# Mutating a nanobody against archaeal SRP19

The target, an archaeal signal recognition particle 19 kDa protein (SRP19): MVVWPSNIDSTKSRSEGRKISLKDSVKSPKPKELIEAAKELGILISVEEKSYPSNWWQEKTRIIVLKSKRKIELLKELASKIKEIRMRKRQ

The starting binder, a 126-residue nanobody: QVQLQESGGGLVMTGGSLRLSCAVSGRTFRRLYMAWFRQAPGKEREFVSGMLLSLDYTYSADSVKDRFTISRDKTKNTVYLQMNSLKPEDTAVYYCAALAGPRVHFNPVESQMNYWGQGTQVTVSS

The two are predicted to dock like this:
Amino acid sequence: MVVWPSNIDSTKSRSEGRKISLKDSVKSPKPKELIEAAKELGILISVEEKSYPSNWWQEKTRIIVLKSKRKIELLKELASKIKEIRMRKRQ
Amino acid sequence: QVQLQESGGGLVMTGGSLRLSCAVSGRTFRRLYMAWFRQAPGKEREFVSGMLLSLDYTYSADSVKDRFTISRDKTKNTVYLQMNSLKPEDTAVYYCAALAGPRVHFNPVESQMNYWGQGTQVTVSS
């Protein structure tokens, strides 16, 4: 299953790629946070970076995760895990 | 396309520290997955620590994660392995490796790496 940071980003509209409610989303998730969340949930398969020689400024990161349950439920878990990680790092 | 040269190996006492360097030459330093592997005599080559350079994201094997730190110097195109609290079990040839692909798997095995250095010997004595 492919996951983009925008899929769980509360600063994005649904047309911009958000797949869960604003309430369940997290503000401006970074690729590193998404990777860490997927690793802690035990579902991270790979990281893919989109790289174009002529458009290097448009590089984007997505993750590939094990689809162990419904997509929406996994997205909510990833968002919730990122919130948890952020709380731990504040301490 | 990518050439890797390790340095900084040597003999060190138990509890000591050592920093390995991997000089990277070639076209795509910023888009590499870089990793350190090691091979003790009679054993399989094993993953030690890795870094996704585009994100400065690091990952280490459980056996070394509290003692070893991978880092880089963007200005010198160099990747480091800081090894602290060294044990005799850390004695091995240490290899720098790189993967220059669009996809990185987070269970890396030696067969997934595209480029290898020649290795540097680390010996930890009692």

The target site combines a helical patch (Pro31, Lys32, Ile35, Glu36, Lys39), the loop residue Leu44 and a strand from Ile45 to Glu49, with Thr61 and Arg62 nearby. The binder's CDR3 loop pairs with that strand through backbone hydrogen bonds, while CDR2 reaches both strand and helix. Numbering is sequential along each chain and follows no antibody scheme.

All structures and binding effects here are model predictions, so experiments might show something different. Each variant is made from, and compared with, the best design so far, called the parent sequence.

## V104P

Q: Does binding survive V104P intact?

A: No, it is predicted to weaken greatly. The binder's Val104 makes a backbone hydrogen bond with target Val47, whereas the proline variant cannot be placed reliably. Proline lacks an amide hydrogen and restricts the backbone, so it probably disrupts the strand pairing.

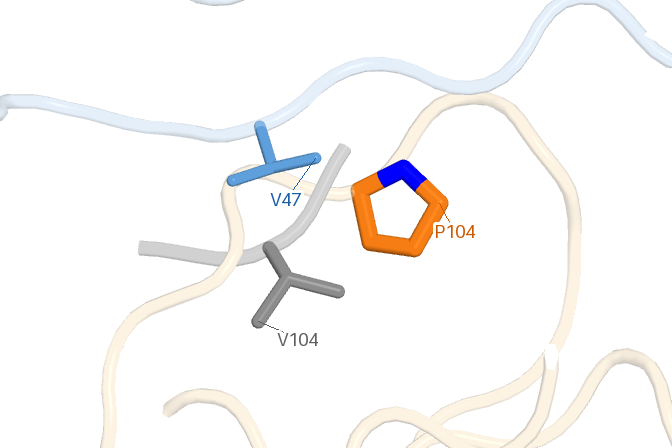
V104P laid onto the parent's pose near target Val47, with the old side chain gray, the new one orange and the target blue. Each close-up shows one of several predicted models, with close polar atoms joined by dashes; the text follows the consensus of the predictions, so the two can differ.

## S54P, R103L and V104M

Q: Could S54P, R103L and V104M cost the binder some of its grip?

A: Yes, the modelled grip loosens sharply. In the parent sequence, Ser54 hydrogen-bonds to target Glu49, Arg103 forms a salt bridge with Glu48, and Val104 pairs with Val47. The variant has no dependable pose. Removing two polar side chains may contribute, but the three effects cannot be separated.

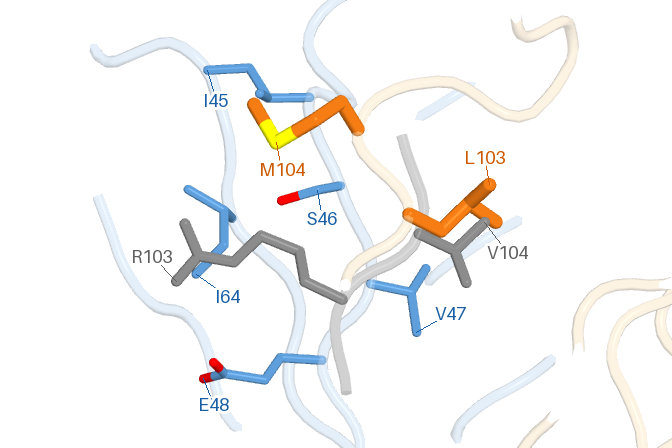
R103L and V104M laid onto the parent's pose along target Ile45 to Glu48.

## Y59N

Q: Does Y59N leave the target bound more firmly than the parent sequence does?

A: No, it is predicted to be held about as firmly. The binder's Tyr59 rests against target Lys39, while the shorter asparagine finds no lasting partner. Binder Leu55 and Phe106 also lose their packing against Lys32 and Val47, respectively. These contacts seem dispensable here, but with no gain the mutation is not kept.

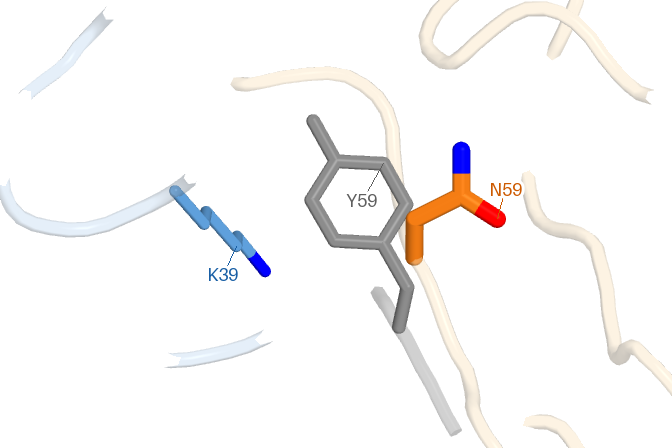
Y59N with target Lys39.

## L55Y, Y59R and F106D

Q: What is the impact of L55Y, Y59R and F106D on binding strength?

A: Computed binding strength falls steeply. In the parent sequence, Leu55 touches target Pro31 and Lys32, Tyr59 touches Lys39, and Phe106 covers Leu44 and Val47. No convincing complex emerges for the variant. A charged aspartate facing nonpolar side chains is one plausible cause, though the other mutations may matter too.

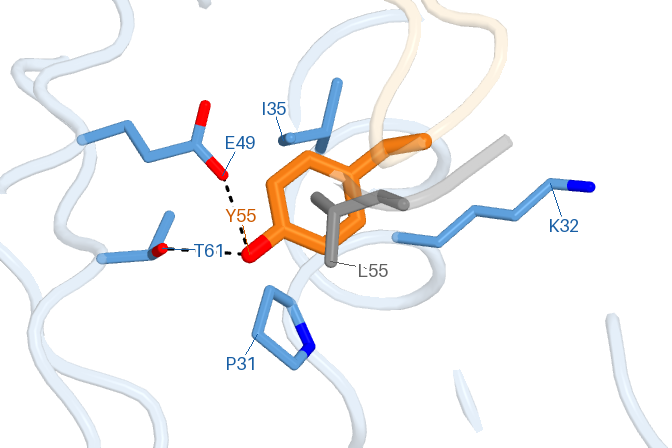
L55Y near target Pro31, Lys32 and Ile35.

## F106Y

Q: Is the F106Y variant worth pursuing for binding?

A: No, it is predicted to bind worse. The binder's Phe106 lies against target Leu44 and Val47 and bonds through its backbone to Ile45. With tyrosine, the binder's placement becomes uncertain. The only addition is a hydroxyl, which perhaps suits this greasy patch poorly.

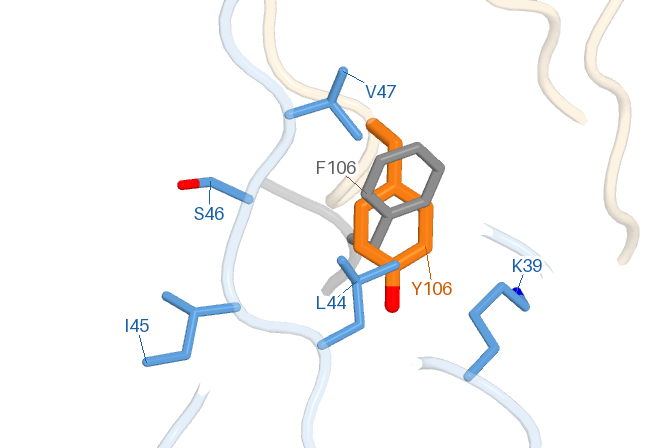
F106Y laid onto the parent's pose near target Leu44, Ile45 and Val47.

## L52T

Q: Compared with the parent sequence, has the L52T version improved binding?

A: No, predicted binding has declined a great deal. The binder's Leu52, in CDR2, presses against target Val47, and the threonine variant has no reliable pose. Threonine is shorter and more polar, so it probably cannot supply the same hydrophobic contact.

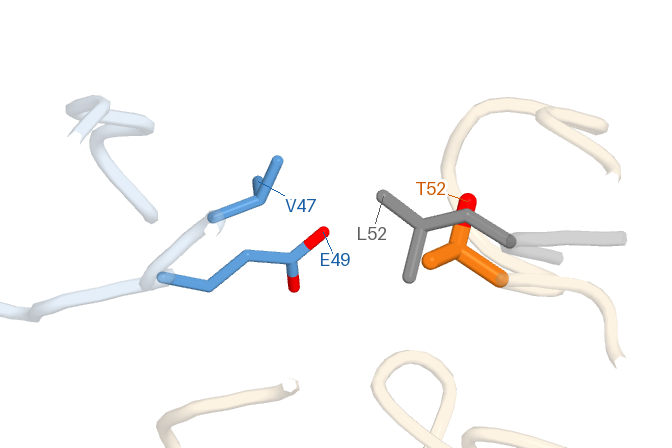
L52T with target Val47 and Glu49.

## S54A, L55R and Y59L

Q: Does binding survive S54A, L55R and Y59L intact?

A: No, it weakens severely in the prediction. These CDR2 positions contact target Glu49, Pro31, Lys32 and Lys39 in the parent sequence, but the variant cannot be positioned with confidence. Alanine lacks the hydroxyl that can bond to Glu49, and Arg55 would bring positive charge toward Lys32. Either could hurt, and neither is tested alone.

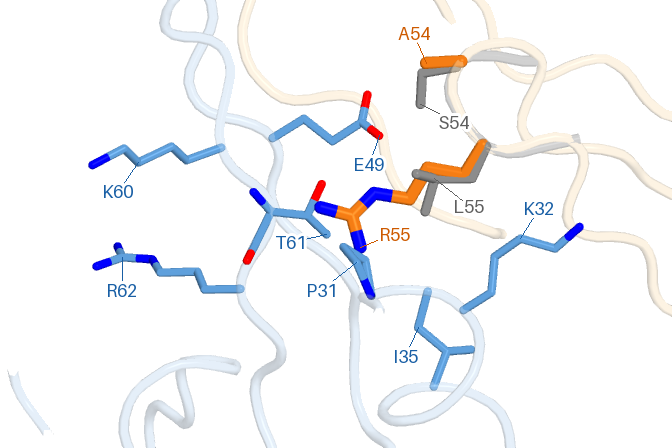
L55R and S54A laid onto the parent's pose near target Pro31, Lys32 and Glu49.

## L32F

Q: Could L32F cost the binder some of its grip on the target?

A: No, the predicted grip tightens greatly. The binder's Leu32, in CDR1, has no stable contact, whereas Phe32 lies against target Glu49. The larger ring apparently spans a gap that leucine leaves open, outweighing the loss of a hydrogen bond between binder Arg31 and target Ser51. L32F joins the parent sequence.

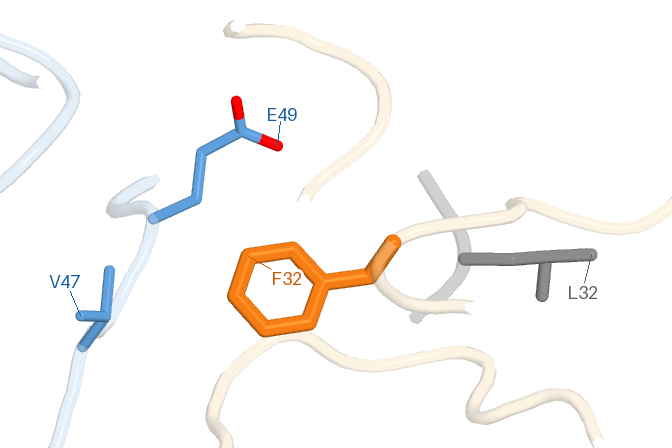
L32F with target Val47 and Glu49.

## D56G, G101S and H105Y

Q: Do D56G, G101S and H105Y leave the target bound more firmly than the new parent sequence does?

A: No, much less firmly, according to the model. Binder position 56 only grazes target Lys32 before and after, and position 101 makes no lasting contact. Tyr105 keeps histidine's packing against target Ser46 and adds Ile45. These contacts do not explain the decline, though adding one glycine and removing another could alter the loops' flexibility.

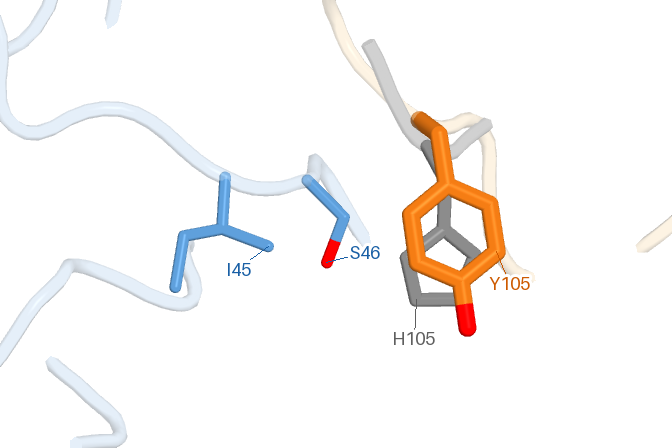
H105Y with target Ile45 and Ser46.

## L52V, Y57R and P102S

Q: How do L52V, Y57R and P102S affect binding strength?

A: Predicted strength decreases sharply. In the parent sequence, Leu52 meets target Val47, and Pro102 shares a backbone bond with Glu49. Binder Tyr57 lies across Lys32, Ile35 and Glu36, hydrogen-bonding to the last. The variant yields no trustworthy arrangement, possibly because reduced packing combines with a looser CDR3.

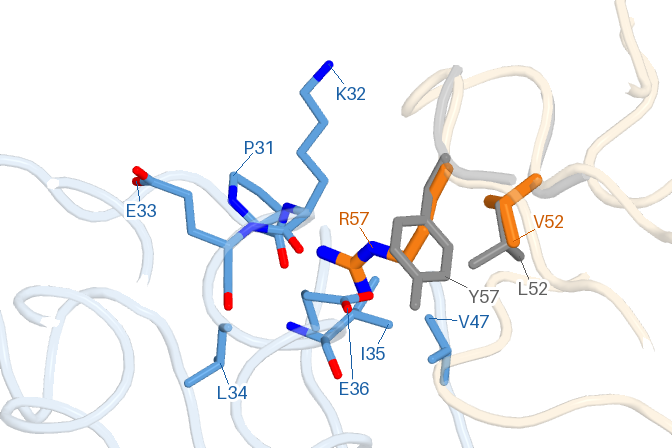
Y57R and L52V laid onto the parent's pose near target Lys32, Ile35, Glu36 and Val47.

## L52I

Q: Is the L52I variant worth pursuing?

A: Not for binding, which is predicted to be essentially unchanged. The binder's Ile52 touches target Val47 as leucine does. Isoleucine branches near the backbone like threonine, so the earlier L52T loss more likely reflects size or polarity than branching. The parent sequence keeps leucine.

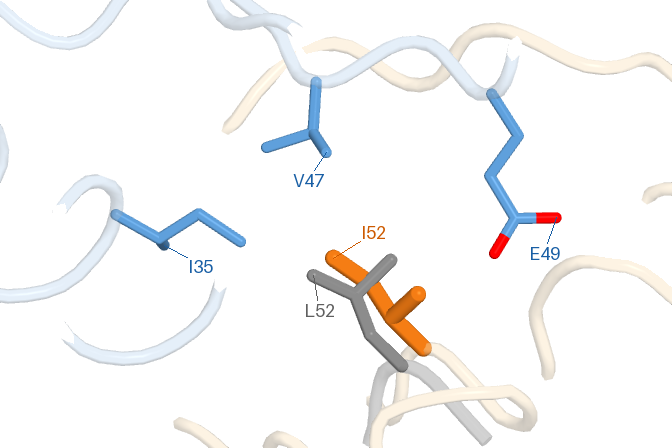
L52I with target Ile35, Val47 and Glu49.

## R103H, V104P and H105E

Q: Relative to the parent sequence, have R103H, V104P and H105E improved binding?

A: No, computed binding has declined steeply. The original CDR3 residues supply a salt bridge to target Glu48, a backbone bond to Val47 and packing against Ser46. The variant's position on the target is unresolved. V104P is very damaging alone and may suffice here, so little can be concluded about the other two.

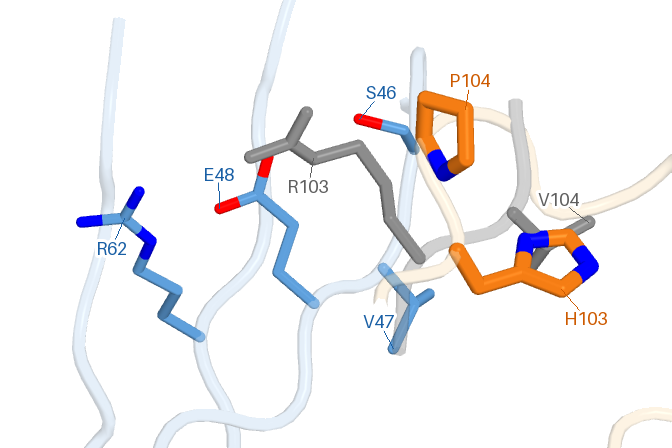
R103H and V104P with target Ser46, Val47, Glu48 and Arg62.

## R30S

Q: Does binding survive R30S intact?

A: No, it is expected to be far weaker. Neither arginine nor serine at this CDR1 position holds a steady contact, yet binder Phe32 loses its packing against target Glu49. Arg30 may support the loop shape that presents the ring.

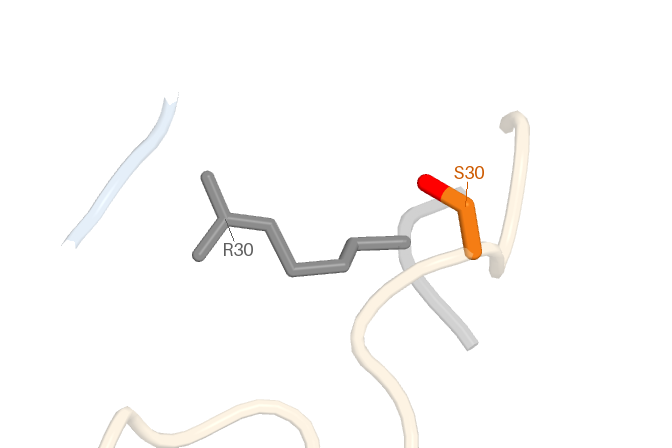
R30S, with no target residue close enough to be drawn.

## R31V, H105Y and P108N

Q: Could R31V, H105Y and P108N cost the binder some grip?

A: No, the modelled grip tightens. Binder positions 31 and 108 have no stable target contact before or after, while Tyr105 extends histidine's packing from target Ser46 to Ile45 as well. It is tempting to credit tyrosine, but the same contact appears in the much poorer variant with D56G and G101S. The gain belongs to the combination, and all three mutations enter the parent sequence.

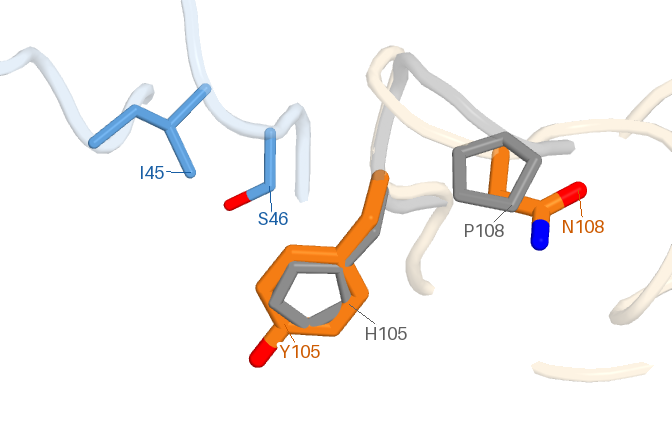
H105Y and P108N with target Ile45 and Ser46.

## D56S, Y59R and F106Y

Q: Do D56S, Y59R and F106Y leave the target bound more firmly than the updated parent sequence does?

A: No, it is predicted to be held less firmly. Binder Ser56 brushes target Lys32 as aspartate does. Arg59 keeps the packing against target Lys39 but puts two positive charges close together. Tyr106 retains the contacts with Leu44, Ile45 and Val47 while losing Ser46. Repulsion may contribute, and F106Y is already unfavorable alone.

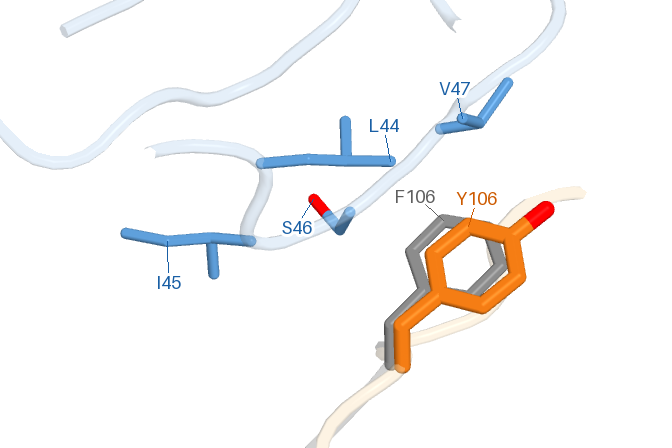
F106Y with target Leu44, Ile45, Ser46 and Val47.

## S54K, L55Y and V104Q

Q: What do S54K, L55Y and V104Q do to binding strength?

A: They greatly reduce it in the prediction. In the parent sequence, Ser54 bonds to target Glu49, Leu55 touches Pro31, and Val104 pairs with Val47. The variant finds no credible pose. Although lysine could in principle attract Glu49, three larger side chains may crowd the interface.

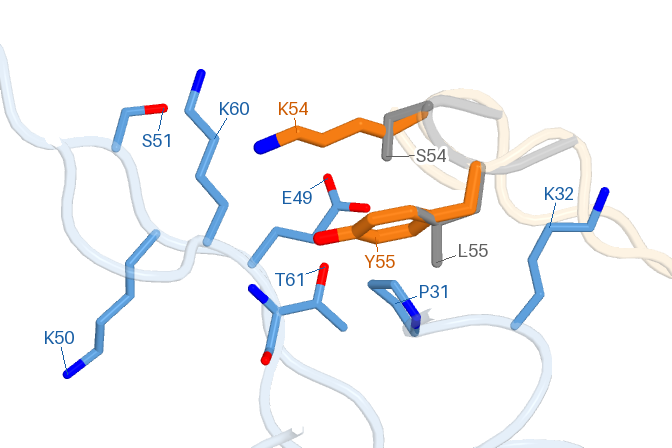
L55Y and S54K laid onto the parent's pose near target Pro31, Lys32 and Glu49.

## L55D, D56G and Y57F

Q: Is the variant with L55D, D56G and Y57F worth pursuing for binding?

A: No, its computed binding is worse. Where binder Leu55 sits against target Pro31, Asp55 only skims Pro31, Lys32 and Ile35. Position 56 stays marginal, and the ring at 57 shifts from Lys32 and Ile35 to Ile35, Glu36 and Lys39. Lost nonpolar contact at 55 is a reasonable but unproven explanation. The parent sequence stands.

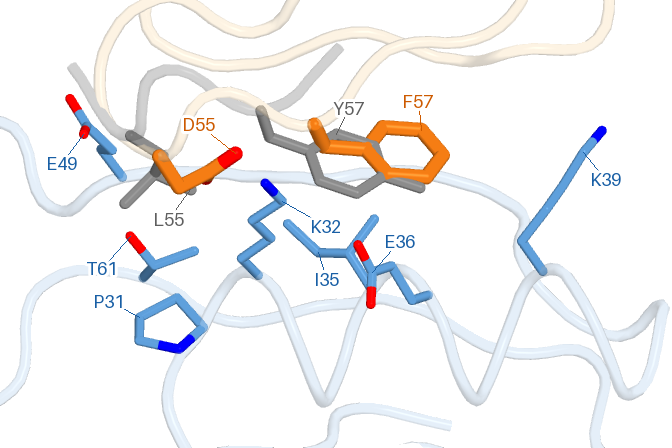
Y57F and L55D with target Pro31, Lys32, Ile35, Glu36 and Lys39.

## The resulting design

The best design overall carries R31V, L32F, H105Y and P108N: QVQLQESGGGLVMTGGSLRLSCAVSGRTFRVFYMAWFRQAPGKEREFVSGMLLSLDYTYSADSVKDRFTISRDKTKNTVYLQMNSLKPEDTAVYYCAALAGPRVYFNNVESQMNYWGQGTQVTVSS

It is predicted to bind far better than the starting nanobody, with moderate confidence in the modelled interface.

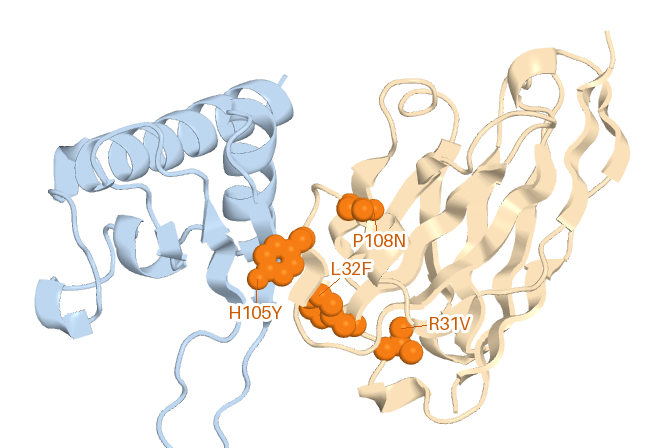
The final complex, with the target pale blue, the binder pale orange and the side chains that differ from the start as orange spheres.

## What this target wants from a binder

The predictions favor a CDR3 that pairs with the target strand, with backbone bonds from binder Pro102, Val104 and Phe106 to target Glu49, Val47 and Ile45. Phenylalanine at 106 suits the nonpolar Leu44 and Val47. The best design also has Arg103 forming a salt bridge with target Glu48, despite nearby Arg62, and Tyr105 covering Ile45 and Ser46, though neither is tested alone.

They also favor substantial hydrophobic side chains beside that strand. Binder Phe32, which touches target Val47 and Glu49 in the final complex, gives the clearest single gain, and position 52 accepts leucine or isoleucine. Evidence from combined mutations suggests keeping a small hydrogen-bonding serine at 54, leucine at 55 against target Pro31, and tyrosine at 57 on the helix. Tyr59 appears less important.

The predictions argue against proline at binder position 104, a small polar residue at 52, a hydroxyl on the ring at 106 and, more tentatively, a negative charge at 106 or positive charges facing target Lys32 and Lys39. They also favor retaining binder Arg30, which seems to support the interface without a steady contact of its own.